Edits to an antibody Fv against an ATP synthase F1 delta/epsilon subunit domain

The target is the ATP synthase F1 complex delta/epsilon subunit N-terminal domain-containing protein, possibly one domain of it: MHLEIVTPEASLVSGEVESVTVPGANGPFQMLNNHAAIVSTLVKGEVKFLGNPSIAEGYENKLSKDKDGKWVMEINSGTVQMADNKIIVLAD
The starting design, an antibody Fv with a heavy and a light chain: VH: EVQLVESGGGVVQPGGSLRLSCVASGFSVRRSEINWVRQAPGKGLEWVAFVRYSEASKYYAESVRGRFTISRDDSKNTVFLQMDSLRPEDTAIYYCAKLTIFKLGDSASAALEHWGQGTLVTVSS VL: QSALTQPASVSGSPGQSITISCTGTSSDLGRHIFLSWYRQHPGEAPKAIIFDVNKRLSGISNRFSGSKFGNTASLTISGLQAEDEADYYCAATSLLGGTLFGGGTKVTVL

The predicted pose of the binder on its target:
Amino acid sequence: MHLEIVTPEASLVSGEVESVTVPGANGPFQMLNNHAAIVSTLVKGEVKFLGNPSIAEGYENKLSKDKDGKWVMEINSGTVQMADNKIIVLAD
Amino acid sequence: EVQLVESGGGVVQPGGSLRLSCVASGFSVRRSEINWVRQAPGKGLEWVAFVRYSEASKYYAESVRGRFTISRDDSKNTVFLQMDSLRPEDTAIYYCAKLTIFKLGDSASAALEHWGQGTLVTVSS
Amino acid sequence: QSALTQPASVSGSPGQSITISCTGTSSDLGRHIFLSWYRQHPGEAPKAIIFDVNKRLSGISNRFSGSKFGNTASLTISGLQAEDEADYYCAATSLLGGTLFGGGTKVTVL
């Protein structure tokens, strides 16, 4: 599935991923390939994703890797939409 | 008060170029999605392009891809539409419109809430 | 180039109710596509009147209501008035893409 994470400063992340976990208002939830279409508001927390997408040059320090090899990015708030194996995260 | 004001329309020959401007006030284009929507004389609305947040997050209708370029200048709170290789079927009023994301509890929706008054582009010999 | 399908025109007498349909494919209206309605008076810019199928924008009369059933959305104008004479567009918007408009419906008040 294709992930794009966009902030007011940059399109930080763009590319193919195997999984995405986002900080939903009712707790974290994970999206995988062929997940049902969803729209959700996001709260302060971590966005986690597994894969090797492109990361915007000069913004690598906004991301880290966890022990499972997933990328981790902190956000203050946002909106996520998934449909047709495409995910957009609009983050603050 | 949110306002959008388009300018830069005019008469141009086929194959010519025009640059449209959309000056925003009451909000920051840097934190927004700004769309161009056009309306040919006597016809309906047609979405053309948007830019949101980052200059790298741009999208175009297939009918204008490769000919039109959307861009922005955050210091002037302005969005631009560069129109190249213009054709008679590009004749329209061009509106800029702001997409608003409405938070609805744990879900969201969106609509083109704010519109400018438009600028006329005429492509004719 | 794809448009949502709307009737070309709908008419009614003052005080009556009218309904404008908007039909798309399952990908246009049957998923997390944000549905909205726009009114355009002659010589004016479009104005958003309904978002999220059935929610009115600020300042929009409660005579305007929206619904969706499968791949068909509807805008209903009750208590029809002369100022309701305009063109009406449905639209499907997504954060994953742009906006798809319907072909428009001219409303005439008899």
Nothing here was measured in a lab: the structures are modelled, and each effect is called from how a structure prediction model scores the interface.

Round 1 takes the starting design as the incumbent and makes three edits: heavy-chain Arg30 to Ala (CDR-H1), heavy-chain Tyr53 to Arg (CDR-H2) and light-chain Leu95 to Asp (CDR-L3). Arg30 forms a salt bridge with target Glu9. Tyr53 lies against target Val6, Thr7, Pro8 and Leu90. Leu95 packs against target Gln81 and Leu90, and its backbone hydrogen-bonds to Gln81. What is the effect on binding to the target?

Result: Predicted negative, by a wide margin, so the incumbent stays. The model cannot place this variant reliably, so no new contacts can be read. A likely factor is that charged side chains replace two that rested on largely nonpolar surface, but the three edits can't be separated.

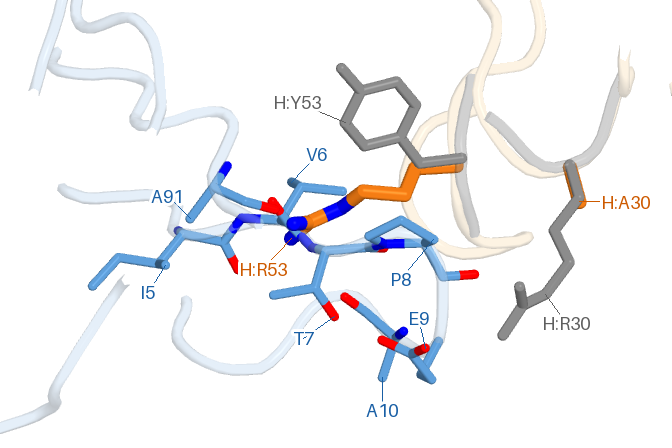
Heavy-chain Tyr53 to Arg and Arg30 to Ala, laid onto the earlier design's pose, near target Val6, Thr7, Pro8 and Glu9; old side chains are gray, new ones orange and target residues blue. In every panel, a dashed line is a polar contact in that particular model; only those that persist from model to model count as bonds in the text.

Round 2 edits the light chain only: Ile33 to Pro and Phe34 to Ala in CDR-L1, and Gly97 to Asp in CDR-L3. Phe34 packs against target Val39; Ile33 and Gly97 have no steady contact with the target. Would these edits likely compromise the binder's hold?

Result: Unlikely; the hold is predicted to tighten, and this variant becomes the incumbent. Pro33 now rests on target Val39 and Gln81, while Ala34 and Asp97 touch nothing steadily. On the heavy chain, Ile101 gains contact with target Thr79, and the backbones of Ser107 and Ala108 gain hydrogen bonds to target Thr41 and Val39. Arg52 leaves target Ile88, and Asp106 loses some backbone hydrogen bonding to target Ser40 and Thr41. Perhaps nonpolar Pro33 takes over the role Phe34 had at Val39.

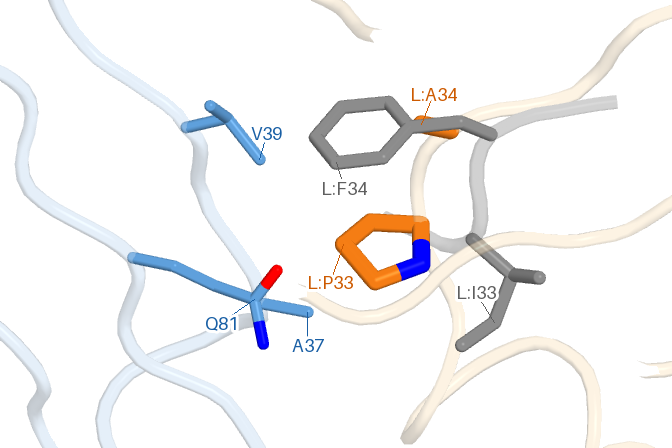
Light-chain Ile33 to Pro and Phe34 to Ala, with target Ala37, Val39 and Gln81.

Round 3 pairs heavy-chain Leu104 to Ile (CDR-H3) with light-chain Ser94 to Phe (CDR-L3). Leu104 only grazes target Thr41, while Ser94 hydrogen-bonds to target Gln81. Does this variant weaken or strengthen the association?

Result: It is predicted to weaken it greatly, and the incumbent stays. Phe94 merely brushes Gln81, and Ile104 has no steady contact. Heavy-chain Ile101 leaves target Thr79 and Ala108 leaves Val39, though Asp106 and Ser107 pick up some contacts nearby. One plausible cause is that phenylalanine's side chain, having no polar group, cannot replace serine's hydrogen bond to Gln81.

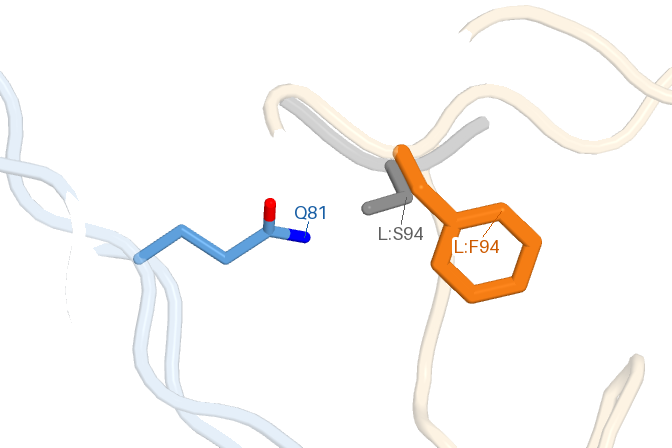
Light-chain Ser94 to Phe, with target Gln81.

Round 4 changes two heavy-chain residues, Arg31 to Asn (CDR-H1) and Tyr53 to Trp (CDR-H2). Arg31 packs against target Pro8 and forms a salt bridge with target Asp92. Tyr53 covers target Val6, Thr7, Pro8 and Leu90. What is the verdict on the pair?

Result: Detrimental, by prediction, and the incumbent stays. Trp53 keeps all of tyrosine's contacts and adds target Ala91, but Asn31 only skims Pro8. Asparagine is uncharged and cannot form the salt bridge with Asp92, which may be what the extra tryptophan contact fails to repay.

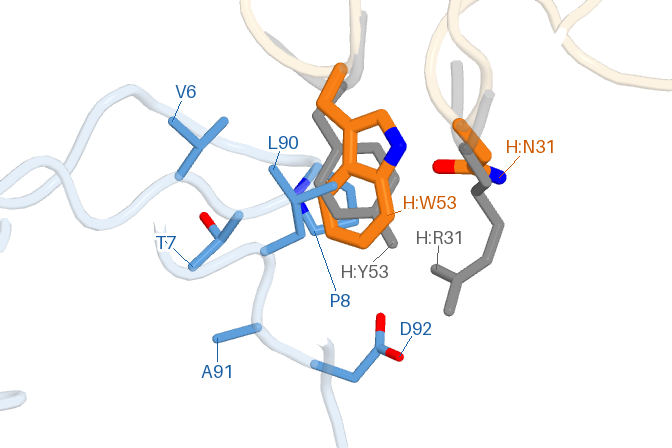
Heavy-chain Tyr53 to Trp and Arg31 to Asn, with target Pro8, Leu90, Ala91 and Asp92.

Round 5 combines heavy-chain Ser54 to Gly (CDR-H2) with light-chain Arg31 to Asn and Pro33 to Asn (both CDR-L1). Ser54 sits against target Ala10 and Ser11. Arg31 packs against target Asp84 and forms a salt bridge with it, though target Lys86, of like charge, is close. Pro33 rests on target Val39 and Gln81. Does binding rise?

Result: No, it is predicted to fall sharply; the incumbent stays. Gly54 touches nothing steadily. Asn31 moves to target Ala36 and Ala37, with a backbone-to-backbone hydrogen bond to Ala37. The Asn33 side chain hydrogen-bonds to the backbone of Val39, but light-chain Ser94 loses its hydrogen bond to Gln81. The loss of arginine's charge opposite Asp84 may contribute, though no edit is isolated.

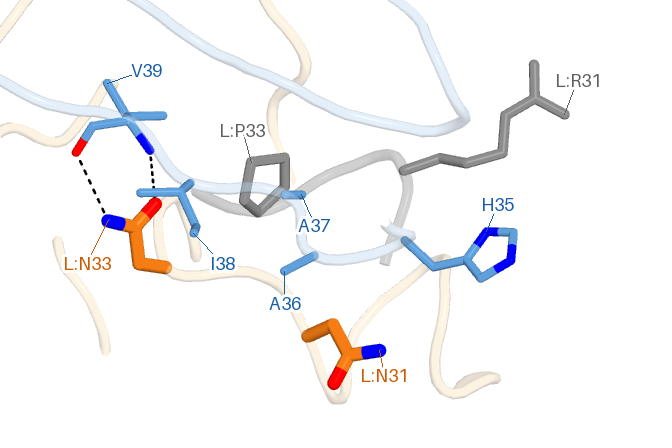
Light-chain Arg31 to Asn and Pro33 to Asn, with the old binder laid onto the new pose, near target Ala36, Ala37 and Val39.

Round 6 brings heavy-chain Ser54 to Glu (CDR-H2), light-chain Gly30 to Lys (CDR-L1) and light-chain Ser94 to Thr (CDR-L3). Ser54 packs against target Ala10 and Ser11, Gly30 just reaches target Ala37 and Ala83, and Ser94 hydrogen-bonds to target Gln81. Do these edits reduce binding?

Result: Yes, the predicted reduction is large, and the incumbent stays. Thr94 keeps the hydrogen bond and Lys30 gains nothing over glycine. Glu54 now lies against target Glu9, and heavy-chain Asp106 and Ser107 lose backbone hydrogen bonds to target Thr41. Two negative charges side by side probably repel, which would make glutamate a poor fit here.

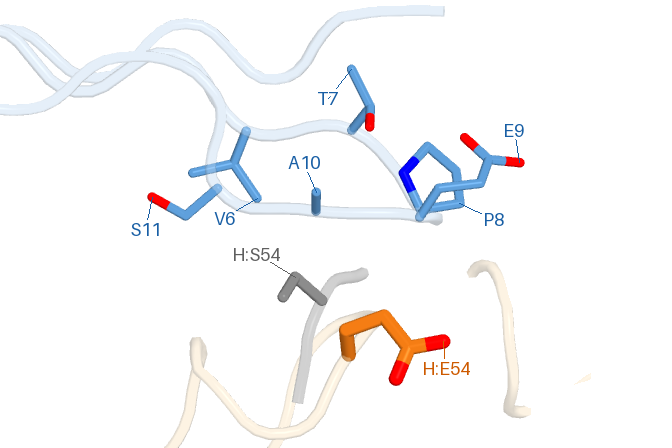
Heavy-chain Ser54 to Glu, with target Glu9, Ala10 and Ser11.

Round 7 has two light-chain edits, Arg31 to Gln (CDR-L1) and Ser94 to Asn (CDR-L3). Arg31 holds target Asp84 through packing and a salt bridge; Ser94 hydrogen-bonds to target Gln81. What is the effect on binding?

Result: Negative, and strongly so by prediction; the incumbent stays. Asn94 retains the hydrogen bond to Gln81, but Gln31 has only a faint contact with target Ala37. Heavy-chain Ser107 also loses its backbone hydrogen bond to target Thr41. Glutamine carries no charge to pair with Asp84, which may be part of the cause.

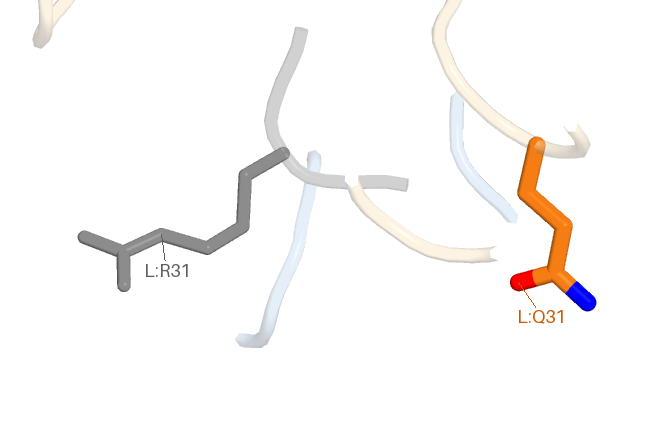
Light-chain Arg31 to Gln, with the old binder laid onto the new pose; no target residue is close enough to be drawn.

Round 8 alters three light-chain residues: Arg31 to His and Pro33 to Ser in CDR-L1, and Leu95 to Asn in CDR-L3. Arg31 pairs with target Asp84, Pro33 covers target Val39 and Gln81, and Leu95 packs against Gln81 while its backbone hydrogen-bonds there. Would this likely compromise the hold?

Result: Yes, it is expected to compromise it badly, and the incumbent stays. The variant has no trustworthy placement, so its contacts cannot be described. Swapping nonpolar proline and leucine for polar side chains may cost packing, but the contributions remain mixed.

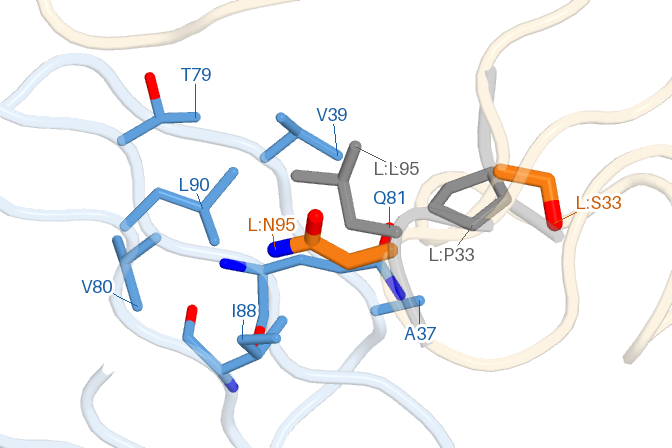
Light-chain Leu95 to Asn and Pro33 to Ser, laid onto the earlier design's pose, near target Val39, Gln81 and Leu90.

Round 9 joins heavy-chain Leu104 to Gly (CDR-H3) and light-chain His32 to Tyr (CDR-L1). Leu104 makes only a marginal contact with target Thr41, and His32 has no steady one. Does the variant weaken or strengthen the association?

Result: It is predicted to strengthen it, and it becomes the incumbent. Gly104 still grazes Thr41 and Tyr32 still touches nothing steadily. Light-chain Arg31 even loses its packing and salt bridge with target Asp84. The contacts do not explain the gain.

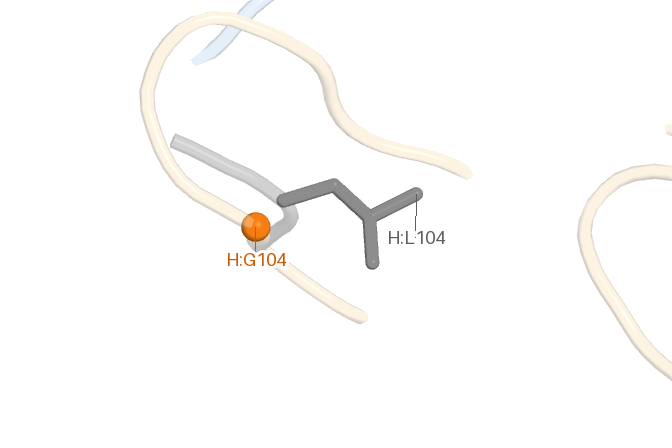
Heavy-chain Leu104 to Gly; no target residue is close enough to be drawn.

Round 10 tests heavy-chain Arg31 to Ile (CDR-H1) with light-chain Ser94 to Asp (CDR-L3). In this incumbent Arg31 packs against target Pro8, and Ser94 hydrogen-bonds to target Gln81. What is the verdict?

Result: Detrimental, with a large predicted drop; the incumbent stays. Ile31 still packs against Pro8 and Asp94 still hydrogen-bonds to Gln81, so the contacts leave the drop unexplained. Losing arginine's positive charge near acidic target residues is one possibility.

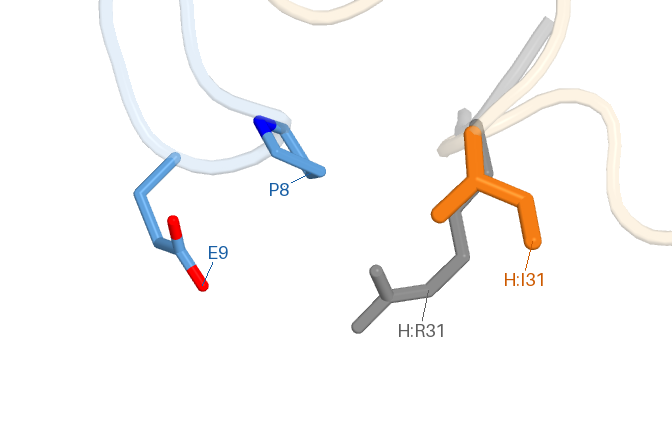
Heavy-chain Arg31 to Ile, with target Pro8 and Glu9.

Round 11 groups heavy-chain Ser109 to Thr (CDR-H3), light-chain Pro33 to Leu (CDR-L1) and light-chain Asp97 to Thr (CDR-L3). Ser109 slightly touches target Val39, Pro33 packs against target Val39, Gln81 and Ala83, and Asp97 comes just within reach of target Lys86. Does binding rise?

Result: No, a steep fall is predicted, and the incumbent stays. Leu33 keeps Val39 and Gln81 but not Ala83; Thr109 and Thr97 have no steady contact. Heavy-chain Arg30 loses its salt bridge with target Glu9, and Ala108 loses its contacts with Val39, while Ser54 and Ser57 gain some at Ser11 and Val6. The losses outside the edited positions may matter most, but that is uncertain.

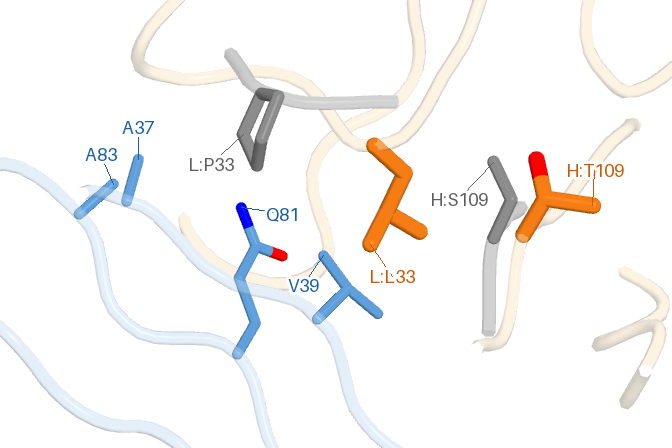
Light-chain Pro33 to Leu and heavy-chain Ser109 to Thr, with target Val39, Gln81 and Ala83.

Round 12 stays on the light chain with Arg31 to Asn (CDR-L1) and Leu96 to His (CDR-L3). Arg31 now sits near target Lys86, a like charge, and Leu96 packs against target Lys86 and Ile88. Do the edits reduce binding?

Result: Yes, a plain reduction is predicted, so the incumbent stays. Asn31 packs against target Asp84, and light-chain Asp97 gains a salt bridge with Lys86. His96 keeps Lys86 but loses Ile88, perhaps because its polar ring suits that nonpolar neighbour less well than leucine does.

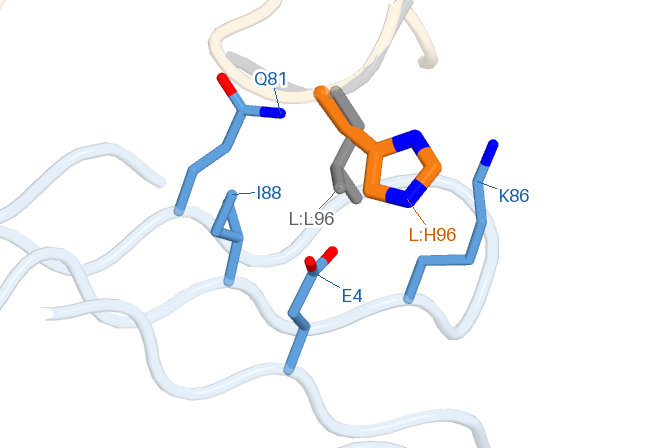
Light-chain Leu96 to His, with target Lys86 and Ile88.

Round 13 makes two heavy-chain edits, Ser57 to Gly (CDR-H2) and Ile101 to Arg (CDR-H3). Ser57 has a slight contact with target Val6, and Ile101 packs against target Thr79. What is the effect?

Result: Negative, with a large predicted loss; the incumbent stays. The new interface cannot be modelled with confidence. Arginine is bulkier than isoleucine and charged, so it may not fit beside Thr79, though the glycine edit could also contribute.

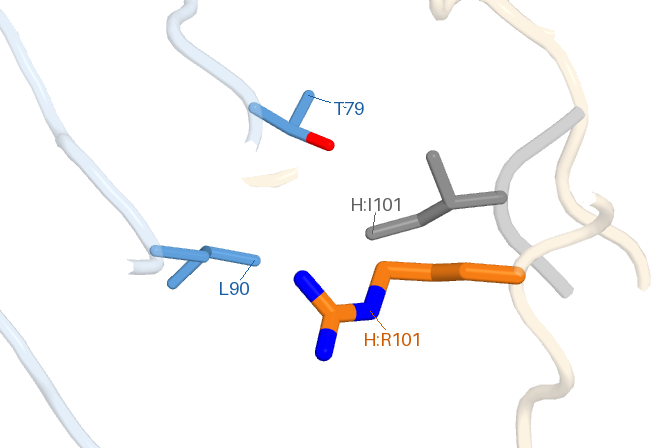
Heavy-chain Ile101 to Arg, with target Thr79 and Leu90.

Round 14 edits heavy-chain Arg30 to His (CDR-H1) and Tyr53 to Leu (CDR-H2). Arg30 forms a salt bridge with target Glu9, and Tyr53 lies across target Val6, Thr7, Pro8 and Leu90. Would the pair likely compromise the hold?

Result: Yes, severely, according to the prediction, and the incumbent stays. The binder settles in a different pose, where Leu53 meets target Ser11 and Ser14 and His30 has no steady contact. Leucine lacks tyrosine's aromatic ring, which may help hold the original pose.

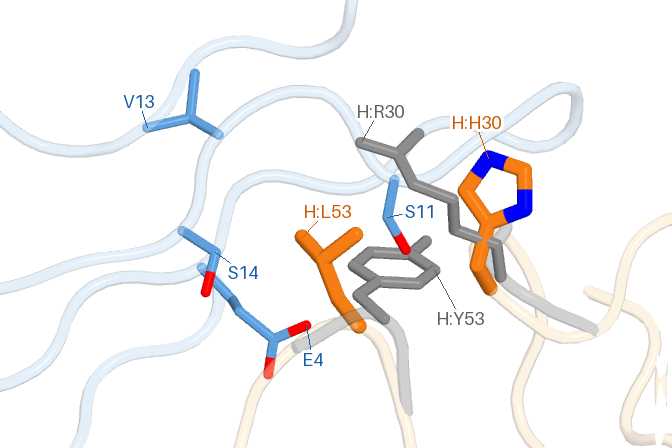
Heavy-chain Tyr53 to Leu and Arg30 to His, with the old binder laid onto the new pose, near target Ser11 and Ser14.

Round 15 repeats heavy-chain Tyr53 to Leu, now beside heavy-chain Arg52 to Leu (also CDR-H2) and light-chain Gly30 to Tyr (CDR-L1). Arg52 packs against target Leu90, Tyr53 has the same four partners as before, and Gly30 lightly touches target Ala37, Ala83 and Asp84. Does this weaken or strengthen the association?

Result: It is predicted to weaken it greatly; the incumbent stays. No dependable pose emerges, so new contacts are unknown. The loss again fits a need for an aromatic ring at position 53, without proving it.

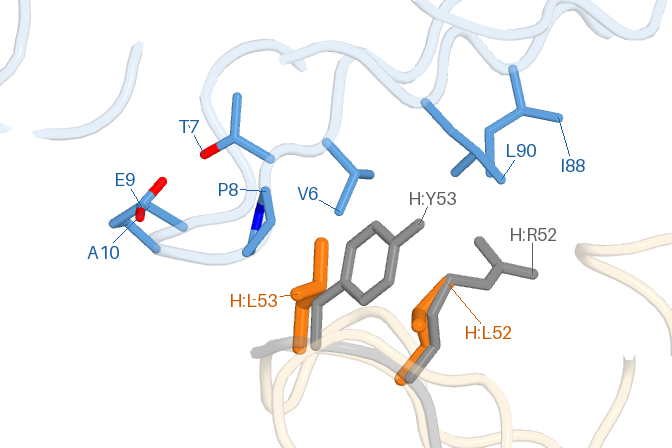
Heavy-chain Tyr53 to Leu and Arg52 to Leu, laid onto the earlier design's pose, near target Val6, Pro8 and Leu90.

Round 16 edits heavy-chain Asp106 to Asn and Ser107 to Thr (both CDR-H3), plus light-chain Leu95 to Gly (CDR-L3). Asp106 hydrogen-bonds to target Asn26 and, backbone to backbone, to target Thr41. The Ser107 backbone also hydrogen-bonds to Thr41. Leu95 packs against target Gln81 and Ile88, with a backbone hydrogen bond to Gln81. What is the verdict?

Result: Detrimental, and heavily so by prediction; the incumbent stays. The variant's placement is too uncertain to read contacts. Glycine has no side chain to replace leucine's packing, which is a plausible part of the loss.

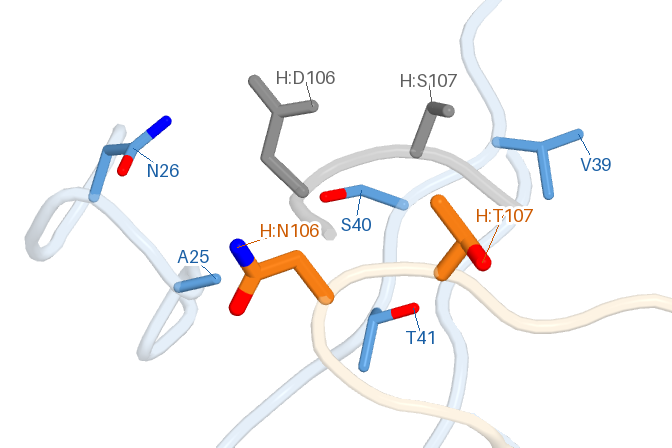
Heavy-chain Asp106 to Asn and Ser107 to Thr, with target Asn26, Ser40 and Thr41.

Round 17 pairs heavy-chain Arg30 to Asn (CDR-H1) with heavy-chain Asp106 to Pro (CDR-H3). Arg30 forms the salt bridge with target Glu9, and Asp106 has the hydrogen bonds to target Asn26 and Thr41 just described. Does binding rise?

Result: Yes, it is predicted to rise, and this variant becomes the incumbent. Pro106 packs against target Ala25 and Asn26 and keeps the backbone-to-backbone hydrogen bond to Thr41. Asn30 only grazes target Pro8, and Tyr53 gives up Leu90. Proline's nonpolar contact with Ala25 may outweigh the lost hydrogen bond to Asn26, though the two edits are not separated.

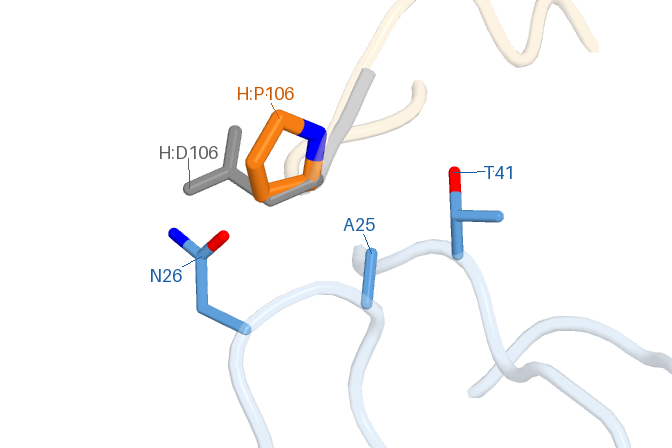
Heavy-chain Asp106 to Pro, with target Ala25, Asn26 and Thr41.

Round 18 changes heavy-chain Lys103 to His and Pro106 to His, both in CDR-H3. Lys103 packs against target Thr41, and its side chain hydrogen-bonds to Thr79 and to the backbone of Gly78. Pro106 has the contacts it gained in the previous round. Do the edits reduce binding?

Result: No, binding is predicted to hold at about the same level, and the incumbent stays. His103 hydrogen-bonds to Thr41 and packs against Thr41 and Thr79. His106 keeps Asn26 and the backbone hydrogen bond to Thr41 but loses Ala25. Heavy-chain Arg31 loses a salt bridge with target Glu9, while light-chain Arg31 regains packing on Asp84. These gains and losses may roughly cancel.

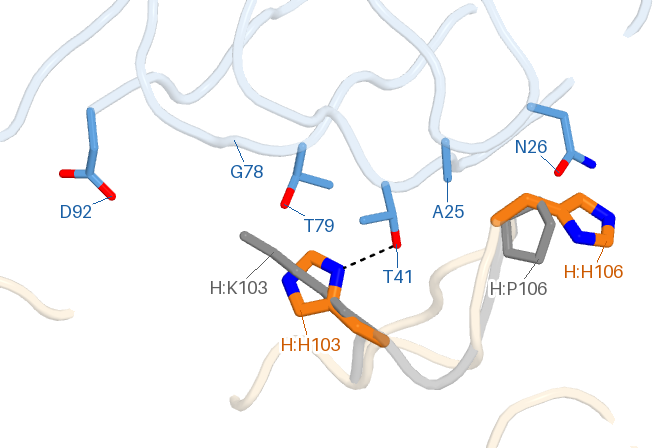
Heavy-chain Pro106 to His and Lys103 to His, with target Asn26, Thr41, Gly78 and Thr79.

The best design overall is the one from round 17, predicted to be far better than the starting design: VH: EVQLVESGGGVVQPGGSLRLSCVASGFSVNRSEINWVRQAPGKGLEWVAFVRYSEASKYYAESVRGRFTISRDDSKNTVFLQMDSLRPEDTAIYYCAKLTIFKGGPSASAALEHWGQGTLVTVSS VL: QSALTQPASVSGSPGQSITISCTGTSSDLGRYPALSWYRQHPGEAPKAIIFDVNKRLSGISNRFSGSKFGNTASLTISGLQAEDEADYYCAATSLLDGTLFGGGTKVTVL

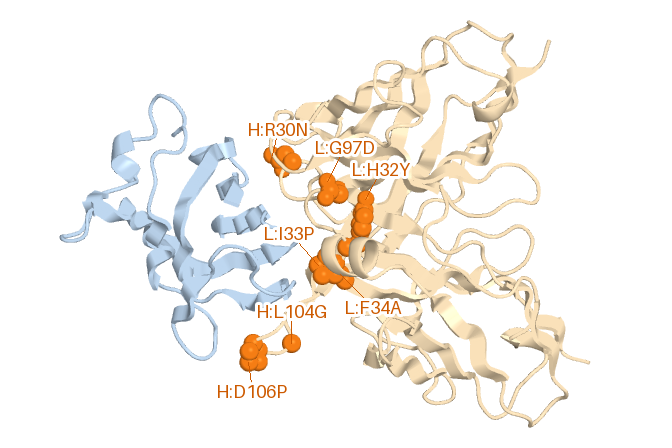
The whole final complex, target pale blue and binder pale orange, with side chains that differ from the start as orange spheres.

What does this target want from a binder? Every round combined edits, so these lessons are what the predictions favor, not proven rules.

On the heavy chain, they favor an aromatic side chain at position 53, over target Val6, Thr7 and Pro8: arginine and leucine appear only in large losses, and tryptophan in a milder one. At 31, keep arginine, which packs on Pro8 and can pair with acidic Glu9 or Asp92. Position 30 is more forgiving, since its salt bridge with Glu9 disappears in the best design. At 54, stay small and avoid glutamate beside Glu9. In CDR-H3, keep a nonpolar residue at 101 against Thr79, and preserve the backbone hydrogen bonds from 105 to 108 along target Val39 and Thr41. Proline suits 106, and histidine there, paired with histidine at 103, comes out about even.

On the light chain, proline at 33 is favored against Val39, Gln81 and Ala83; asparagine, serine and even leucine appear only in losing combinations. Keep leucine at 95 and 96, where polar replacements, and glycine at 95, accompany losses. Serine at 94 is the safest choice, but its hydrogen bond to Gln81 is not enough by itself: threonine, asparagine and aspartate all keep it in rounds that fall. Arginine at 31 also looks worth keeping, although its salt bridge with Asp84 is not essential, since the design improves without it.

Above all, avoid putting charge or polarity where a nonpolar side chain packs, and avoid placing like charges together.